Scientist: The target is a glycosyltransferase family 9 protein from the PVC group.

Target sequence: MACLVRLNFVRILIVKLFPAAELFHALPTVHQLRRAYGAKIDWVVHEQGAEMVACFDDVNRVIVYPEDELKHANRQNFRKELHQETYDLVVDLQGAMQSALVCKSARKNRGAEVLGPSFQTEGACFMYTATTGIRDRERHPVVECMDVLRYLDIQTQPIAFPLRFPMPFLAKSLPHSFVACSLDGVRKKDRLTAAFWIETVQRLNHPVVLLGGRDSEELADEVEDSLLDLPIYNFVRQINLAEQGGVMQAAETVIACDALSVHMAAYLRCQTIALFGSGKTTRMQPFDSLCSVIEGSDIEPKAIVAARDELKEQRGEVVSF

Starting binder: GRELTLPYEGDKSVTVRFEIDDNGDEVPYFIFKDGDKEVEEKVTLKEALDTMAKYFDLLEANN

Modelled complex:
């Protein structure tokens, strides 16, 4: 059999569009694909997740699927970006019509496979050359994504989440030990009022950084204004999402209320306290991490302090003499 | 719900919507819009995918 000499690296297209928190579930799979092939990785993601995927250390190029695809210019630009490269492997980790259309549109070298989950929806499998895996709701989504590696006969390696988040310049003002409180998602939880956070910050008795996006600004301002004599650093709306990851990485503990912030903190290997509404399943929790979950009516300032103390104990840190 | 809408000529668009039938199976419907006029059509999964792929690719023809 004649050996074909390639002048370029193996190129792999990853298609996983949303939700932002679940993008992390693909990381171990993508890492092992990159290593097995020595590949360049391009990743198609919805606009809302693009900043996050740019922080995935294995990703060479982010291709943004536009939020408003009805505008002709947006679709034309997306397709132009998608067609800049020709792929040796296309992996659909979304398994739906939108991702399947991307897979079909992508340029492919001769013999390139298009892989997607056997448990796909919306007819996506019509665009695949093969399906992978079996739905098993007892498995974590991280493990579920790795079915692609089994199909490709790639020997599984230790699970890793290679991430690189920038540190904002503003963070130079922070003390070397602090708790980060991410306020995103709190509007969906009636218990997470300003009064709740004020009491929590007081009980933590430690410097606090407030994180969050646009919807968290009013709450963050109220907490800060109510606790003027405490070391509170309000970073809401002053740093971007990627920079929030950098701050989290430097935190002693991260308290988070939404799936995205919880997963960011957990896979940065931060001590994480997740505040979930009742009925959350274990599949939606971070894989194999220092994460303490407090649900529903158990969400109280005293419980958060106790969880922080317990996590510090489990980490086994010994204060130097 | 999950819907995908693609414009294809002026104010015309096609939307695919999936409904779940009594057996738990996905049933795709097309909604063709032309201004205020709408036409809904039940299709197969393959027809839905092939048609939406065609409209997804139309932008190449427009340069």
């Amino acid at each position: 059999m004649a050996c074909l000499v390639r002048l370029n690296f193996v190129r792999i297209l990853i298609v996983k569009l949303f939700p932002a928190a679940e993008l992390f579930h693909a990381l171990p799979t993508v890492h092992q694909l990159r290593r097995a092939y020595g590949a360049k990785i391009d990743w198609v993601v919805h606009e809302q997740g693009a900043e996050m995927v740019a922080c995935f250390d294995d990703v060479n190029r982010v291709i943004v699927y536009p939020e408003d695809e009805l505008k002709h210019a947006n679709r034309q630009n997306f397709r132009k970006e998608l067609h800049q490269e020709t792929y040796d492997l296309v992996v659909d980790l979304q398994g739906a019509m939108q991702s399947a259309l991307v897979c079909k549109s992508a340029r492919k070298n001769r013999g390139a496979e298009v892989l997607g989950p056997s448990f796909q929806t919306e007819g996506a499998c019509f665009m695949y050359t093969a399906t992978t895996g079996i739905r098993d709701r007892e498995r974590h989504p991280v493990v579920e994504c790795m079915d692609v590696l089994r199909y490709l006969d790639i020997q599984t390696q230790p699970i890793a989440f290679p991430l690189r988040f920038p540190m904002p310049f503003l963070a130079k003002s922070l003390p070397h030990s602090f708790v980060a409180c991410s306020l995103d998602g709190v509007r969906k939880k009636d218990r997470l009022t300003a009064a709740f956070w004020i009491e929590t910050v007081q009980r933590l008795n430690h410097p606090v950084v407030l994180l969050g996006g646009r919807d968290s600004e009013e709450l963050a301002d109220e907490v800060e204004d109510s606790l003027l004599d405490l070391p509170i650093y309000n970073f809401v709306r002053q740093i971007n999402l990627a920079e929030q990851g950098g701050v989290m990485q430097a935190a002693e503990t991260v308290i988070a209320c939404d799936a995205l912030s919880v997963h960011m903190a957990a896979y940065l290997r931060c001590q994480t306290i997740a505040l979930f509404g009742s009925g959350k399943t274990t599949r939606m929790q971070p894989f194999d991490s220092l994460c303490s979950v407090i649900e529903g009516s158990d969400i109280e300032p005293k419980a958060i302090v106790a969880a922080r103390d317990e996590l510090k104990e489990q980490r086994g840190e010994v204060v130097s003499f | 719900g999950r819907e995908l809408t693609l414009p294809y000529e002026g104010d015309k668009s096609v939307t695919v919507r999936f409904e779940i039938d009594d057996n738990g199976d996905e049933v795709p419907y097309f909604i063709f819009k032309d201004g205020d006029k709408e036409v809904e059509e039940k299709v197969t999964l393959k027809e839905a995918l092939d048609t939406m792929a065609k409209y997804f690719d139309l932008l190449e023809a427009n340069n």

Colleague: The structures and binding effects here are computed estimates that experiments would need to confirm.

Scientist: The binder's helical L49 rests against target M97, G123 and M127. Would you expect L to K at position 49 to loosen its hold?

Colleague: Yes, the predicted hold loosens sharply, and no reliable pose emerges. This largely nonpolar patch probably resists a buried charge.

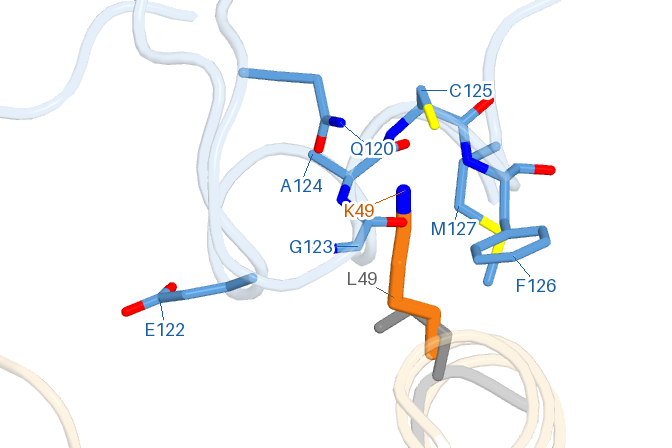
L to K at position 49, overlaid on the earlier pose near target G123, F126 and M127, with the old side chain gray, the new orange and target residues blue. Here and below, any dashes link polar atoms that lie close in one sampled model; the text follows the consensus of the predictions, so the two can differ.

Scientist: Binder E60 forms a salt bridge with target R79. Would you keep or drop E to Y at position 60?

Colleague: Either way; predicted binding hardly shifts, so the glutamate stays. Tyrosine meets target R75, F78 and R79, perhaps offsetting the lost bridge and contacts lost elsewhere.

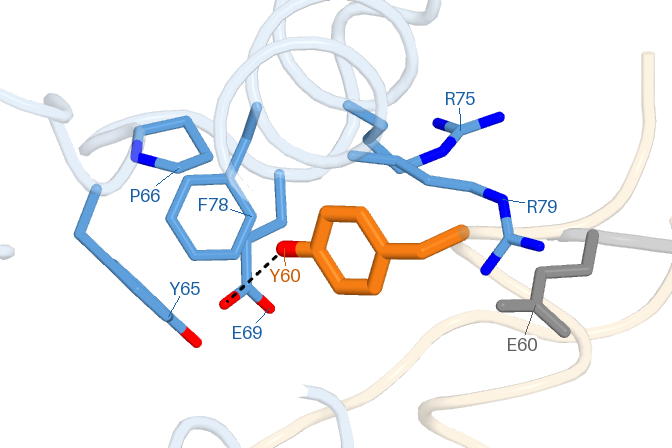
E to Y at position 60, overlaid on the new pose near target R75, F78 and R79.

Scientist: The binder's strand residue E26 touches target T121 and E122, hydrogen-bonding to the latter's backbone. Briefly, what does E to Y at position 26 do?

Colleague: It greatly impairs predicted binding. No dependable pose remains, possibly because the bulky ring cannot reproduce that hydrogen bond.

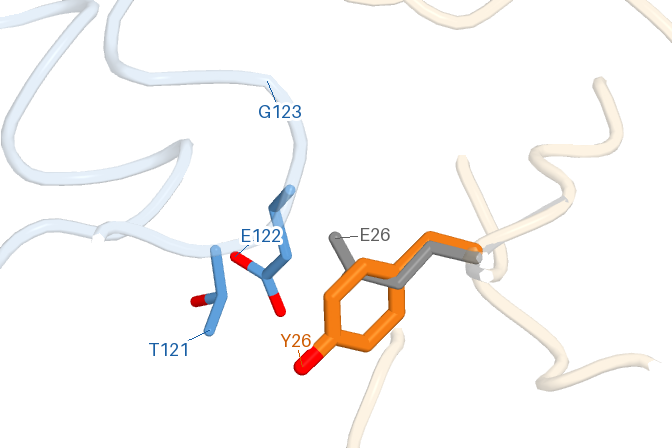
E to Y at position 26, overlaid on the earlier pose near target T121 and E122.

Scientist: The binder's helical L59 lies against target R75. Would L to M at position 59 loosen the hold?

Colleague: No, the modelled hold tightens, making this candidate the current lead. Methionine meets target Q76, and binder D57 gains a hydrogen bond to target S105. The flexible chain may help the helix settle.

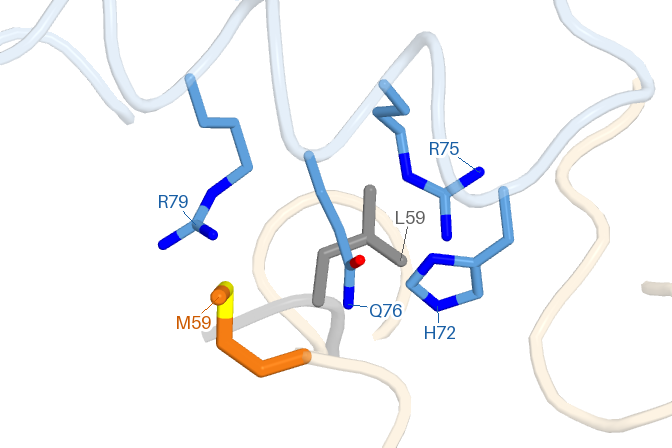
L to M at position 59, near target R75 and Q76.

Scientist: Y8, on the binder's first strand, only grazes target H72 and R75. Keep or drop Y to R at position 8?

Colleague: Drop it; predicted binding suffers badly. Arginine finds no lasting contact, and binder F56 loses target Y65. The contacts don't readily explain so large an effect.

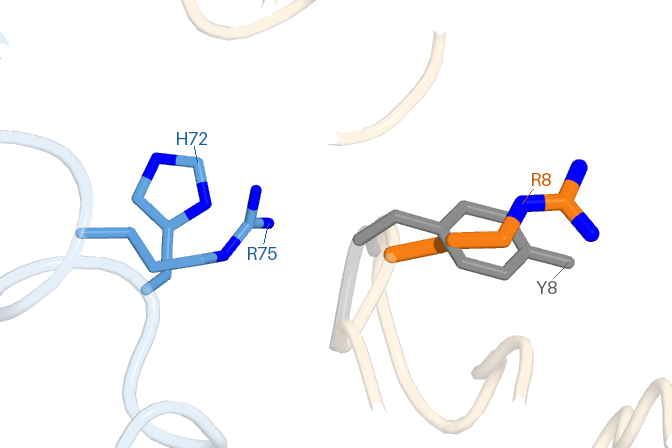
Y to R at position 8, near target H72 and R75.

Scientist: Back to binder L49, against target M97, G123 and M127. How does L to A at position 49 affect binding?

Colleague: It greatly improves predicted binding, and this becomes the current lead. Alanine touches target F126, while binder L4 and V16 lose target M97. Relief from crowding may explain the gain.

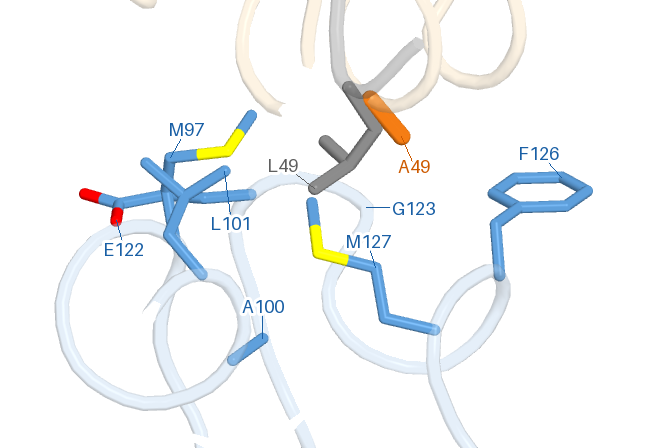
L to A at position 49, near target M97, F126 and M127.

Scientist: F18, on the binder's second strand, contacts target M97 and E122. Would F to Y at position 18 weaken the hold?

Colleague: Yes, the computed hold weakens. Tyrosine hydrogen-bonds to the target's E122 backbone but leaves M97, perhaps a poor trade for that nonpolar contact.

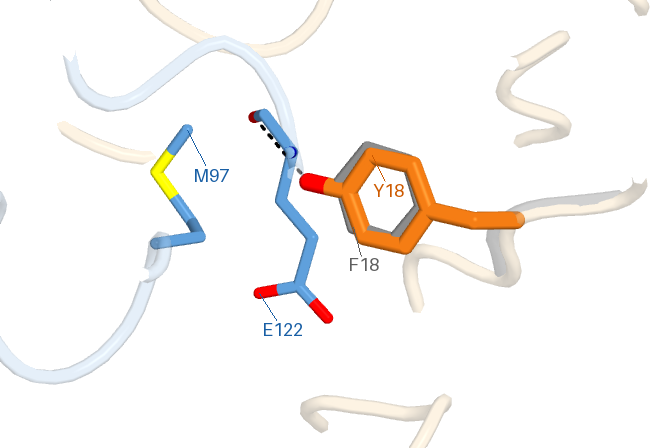
F to Y at position 18, near target M97 and E122.

Scientist: Starting from that same phenylalanine against target M97 and E122, would you keep F to S at position 18?

Colleague: Drop it; predicted binding falls steeply, with no trustworthy pose. Small, polar serine probably cannot replace the ring's packing.

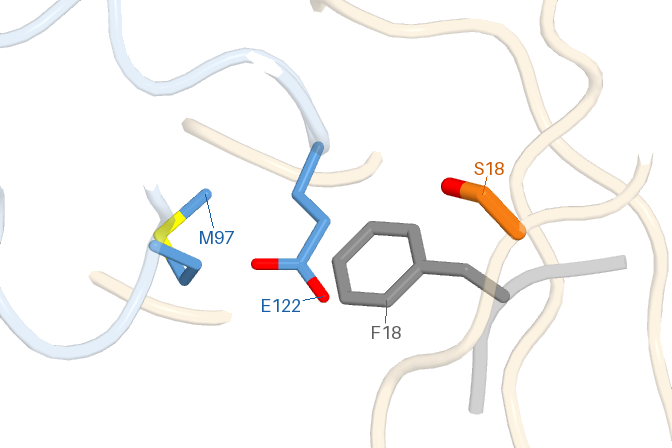
F to S at position 18, near target M97 and E122.

Scientist: The binder's helical F56 nestles among target Y65, R75, F78, R79, L101 and S105. Briefly, F to N at position 56?

Colleague: It severely impairs modelled binding. Asparagine hydrogen-bonds to target R75 and touches L101, but probably leaves the pocket underfilled. Binder D57 also loses its salt bridge to target R79.

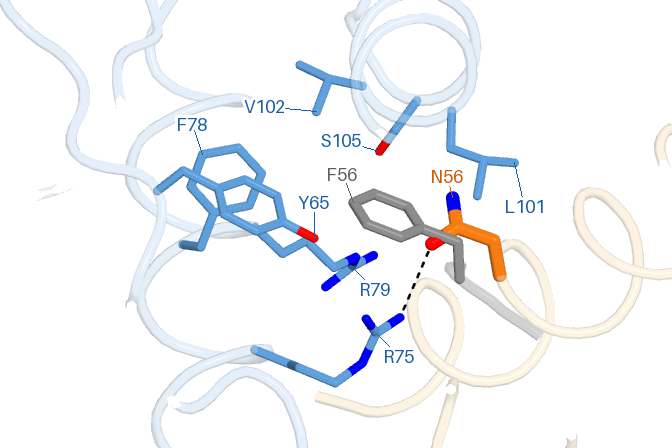
F to N at position 56, near target Y65, R75, F78 and L101.

Scientist: The binder's loop residue R2 makes a salt bridge with target E122. Would R to Y at position 2 loosen the hold?

Colleague: No, the predicted hold is about the same, and the current lead stands. Tyrosine still lies against target E122, which may compensate for the bridge.

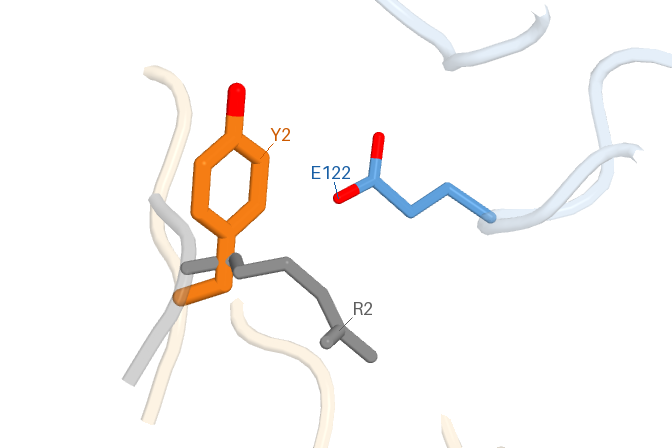
R to Y at position 2, near target E122.

Scientist: In the current lead, binder E60 touches target H72. Keep or drop E to L at position 60?

Colleague: Keep it; predicted binding improves, making this the current lead. Leucine settles against target F78 and R79, and binder F56 gains target V102. Tyrosine also reached F78 and R79, so leucine's smaller, nonpolar shape may be what helps.

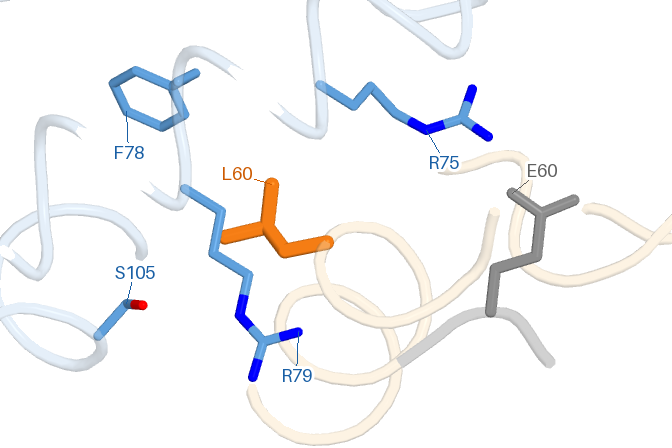
E to L at position 60, overlaid on the new pose near target F78 and R79.

Scientist: The binder's helical L45 contacts target E122 and G123. What does L to V at position 45 do?

Colleague: It has little predicted effect, so leucine stays. Valine touches target F126 instead, apparently an even exchange.

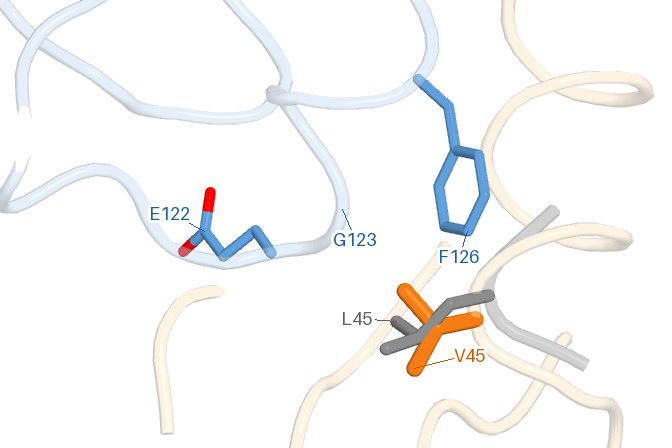
L to V at position 45, near target E122, G123 and F126.

Scientist: Binder F18 now touches only target E122. Would F to Y at position 18 loosen this lead's hold?

Colleague: No, the computed hold is essentially unchanged, and phenylalanine stays. Tyrosine again bonds to the target's E122 backbone. This time it has no M97 contact to forfeit, which may explain the difference.

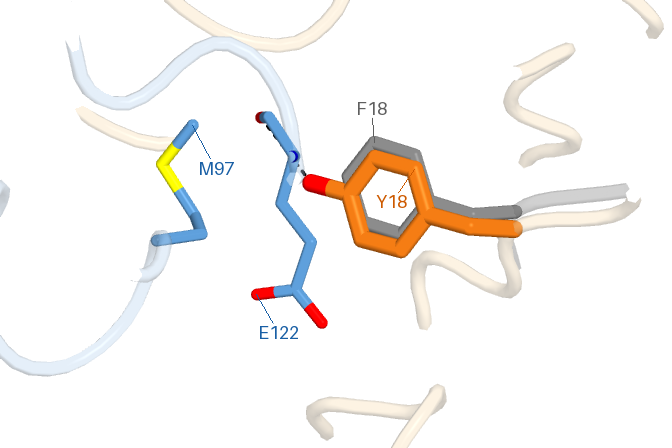
F to Y at position 18, beside target M97 and E122.

Scientist: Binder R2 now hydrogen-bonds to target T121 besides pairing with E122. Keep or drop R to Y at position 2?

Colleague: Either way; predicted binding stays level, so arginine remains. Tyrosine retains only packing against target E122, suggesting those polar bonds add little net benefit.

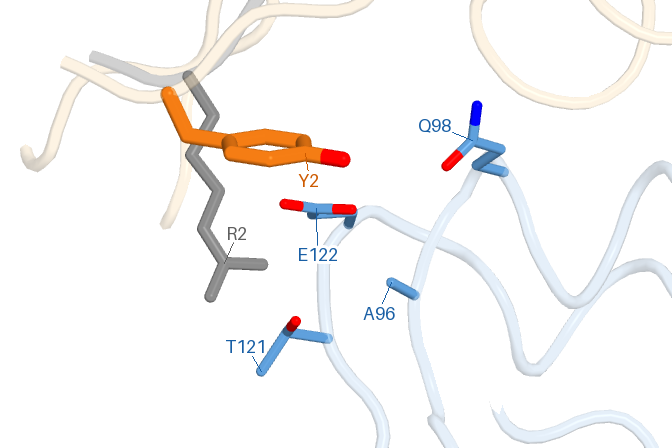
R to Y at position 2, near target T121 and E122.

Scientist: Binder A49 touches target F126. Briefly, A to F at position 49?

Colleague: It impairs predicted binding. The ring reaches target M97, A100, L101, F126 and M127, but binder M52 loses target L101. Despite the added contacts, its bulk probably disturbs neighboring packing.

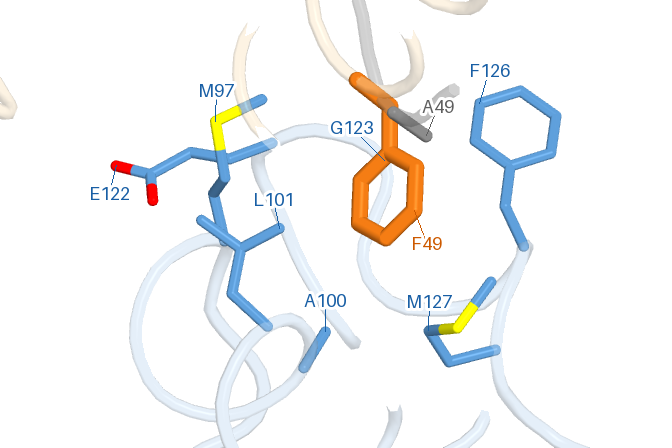
A to F at position 49, near target M97, L101 and F126.

Scientist: N62, in the binder's tail, makes a backbone hydrogen bond with target H72. Would N to L at position 62 weaken the hold?

Colleague: No, the modelled hold barely moves, and asparagine stays. Leucine leans on target R75 instead, suggesting an adaptable tail.

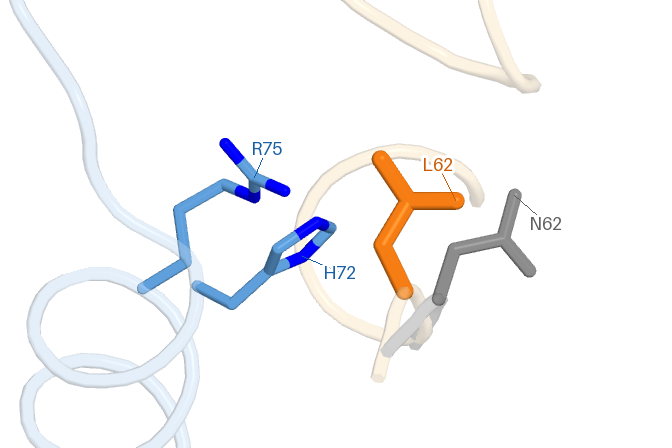
N to L at position 62, near target H72 and R75.

Scientist: Binder M59 now rests on target R75 and makes a backbone hydrogen bond with it. Keep or drop M to R at position 59?

Colleague: Drop it; predicted binding suffers. Arginine only brushes target R79, possibly repelled by the target's own arginines.

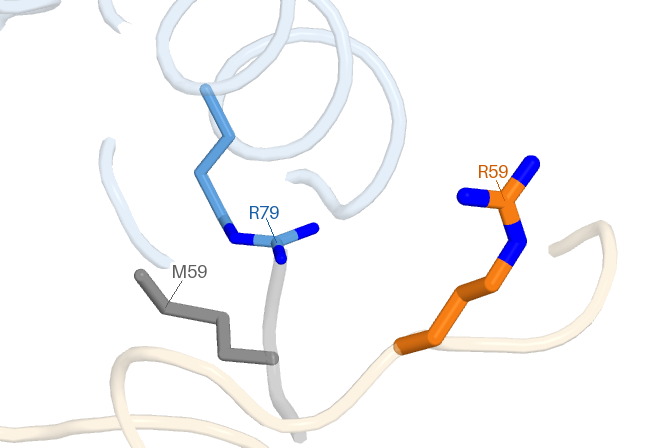
M to R at position 59, overlaid on the new pose near target R79.

Scientist: Which candidate is best overall?

Colleague: The one combining L to M at position 59, L to A at position 49 and E to L at position 60. It is predicted to bind far better than the start, with a confidently modelled interface.

Its sequence: GRELTLPYEGDKSVTVRFEIDDNGDEVPYFIFKDGDKEVEEKVTLKEAADTMAKYFDLMLANN

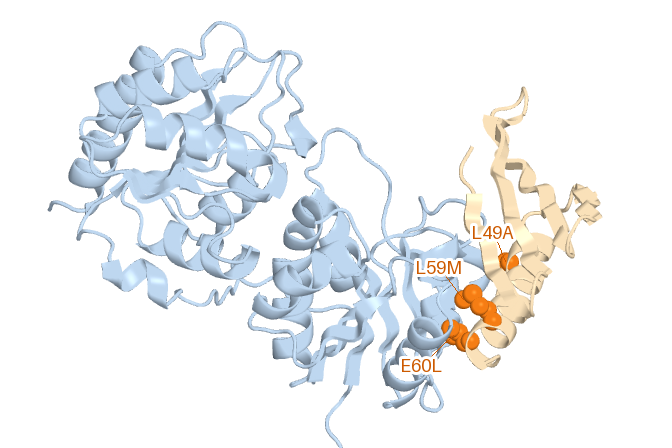
The final complex, with the target pale blue, the binder pale orange and side chains that differ from the start as orange spheres.

Scientist: What does this target want from a binder?

Colleague: The predictions favor a binder helix with nonpolar side chains sized to each site: small alanine at 49 beside target F126, phenylalanine at 56 against target Y65 and L101, flexible methionine at 59 by target R75, and leucine at 60 against target F78 and R79. On the binder's strands, they favor an aromatic ring at 18, glutamate at 26 bonding to the target's E122 backbone, and retaining tyrosine at 8. Binder positions 2, 45 and 62 tolerate the substitutions tried.

They argue against lysine or bulk at binder position 49, small polar residues at 18 or 56, tyrosine at 26, and arginine at 8 or 59.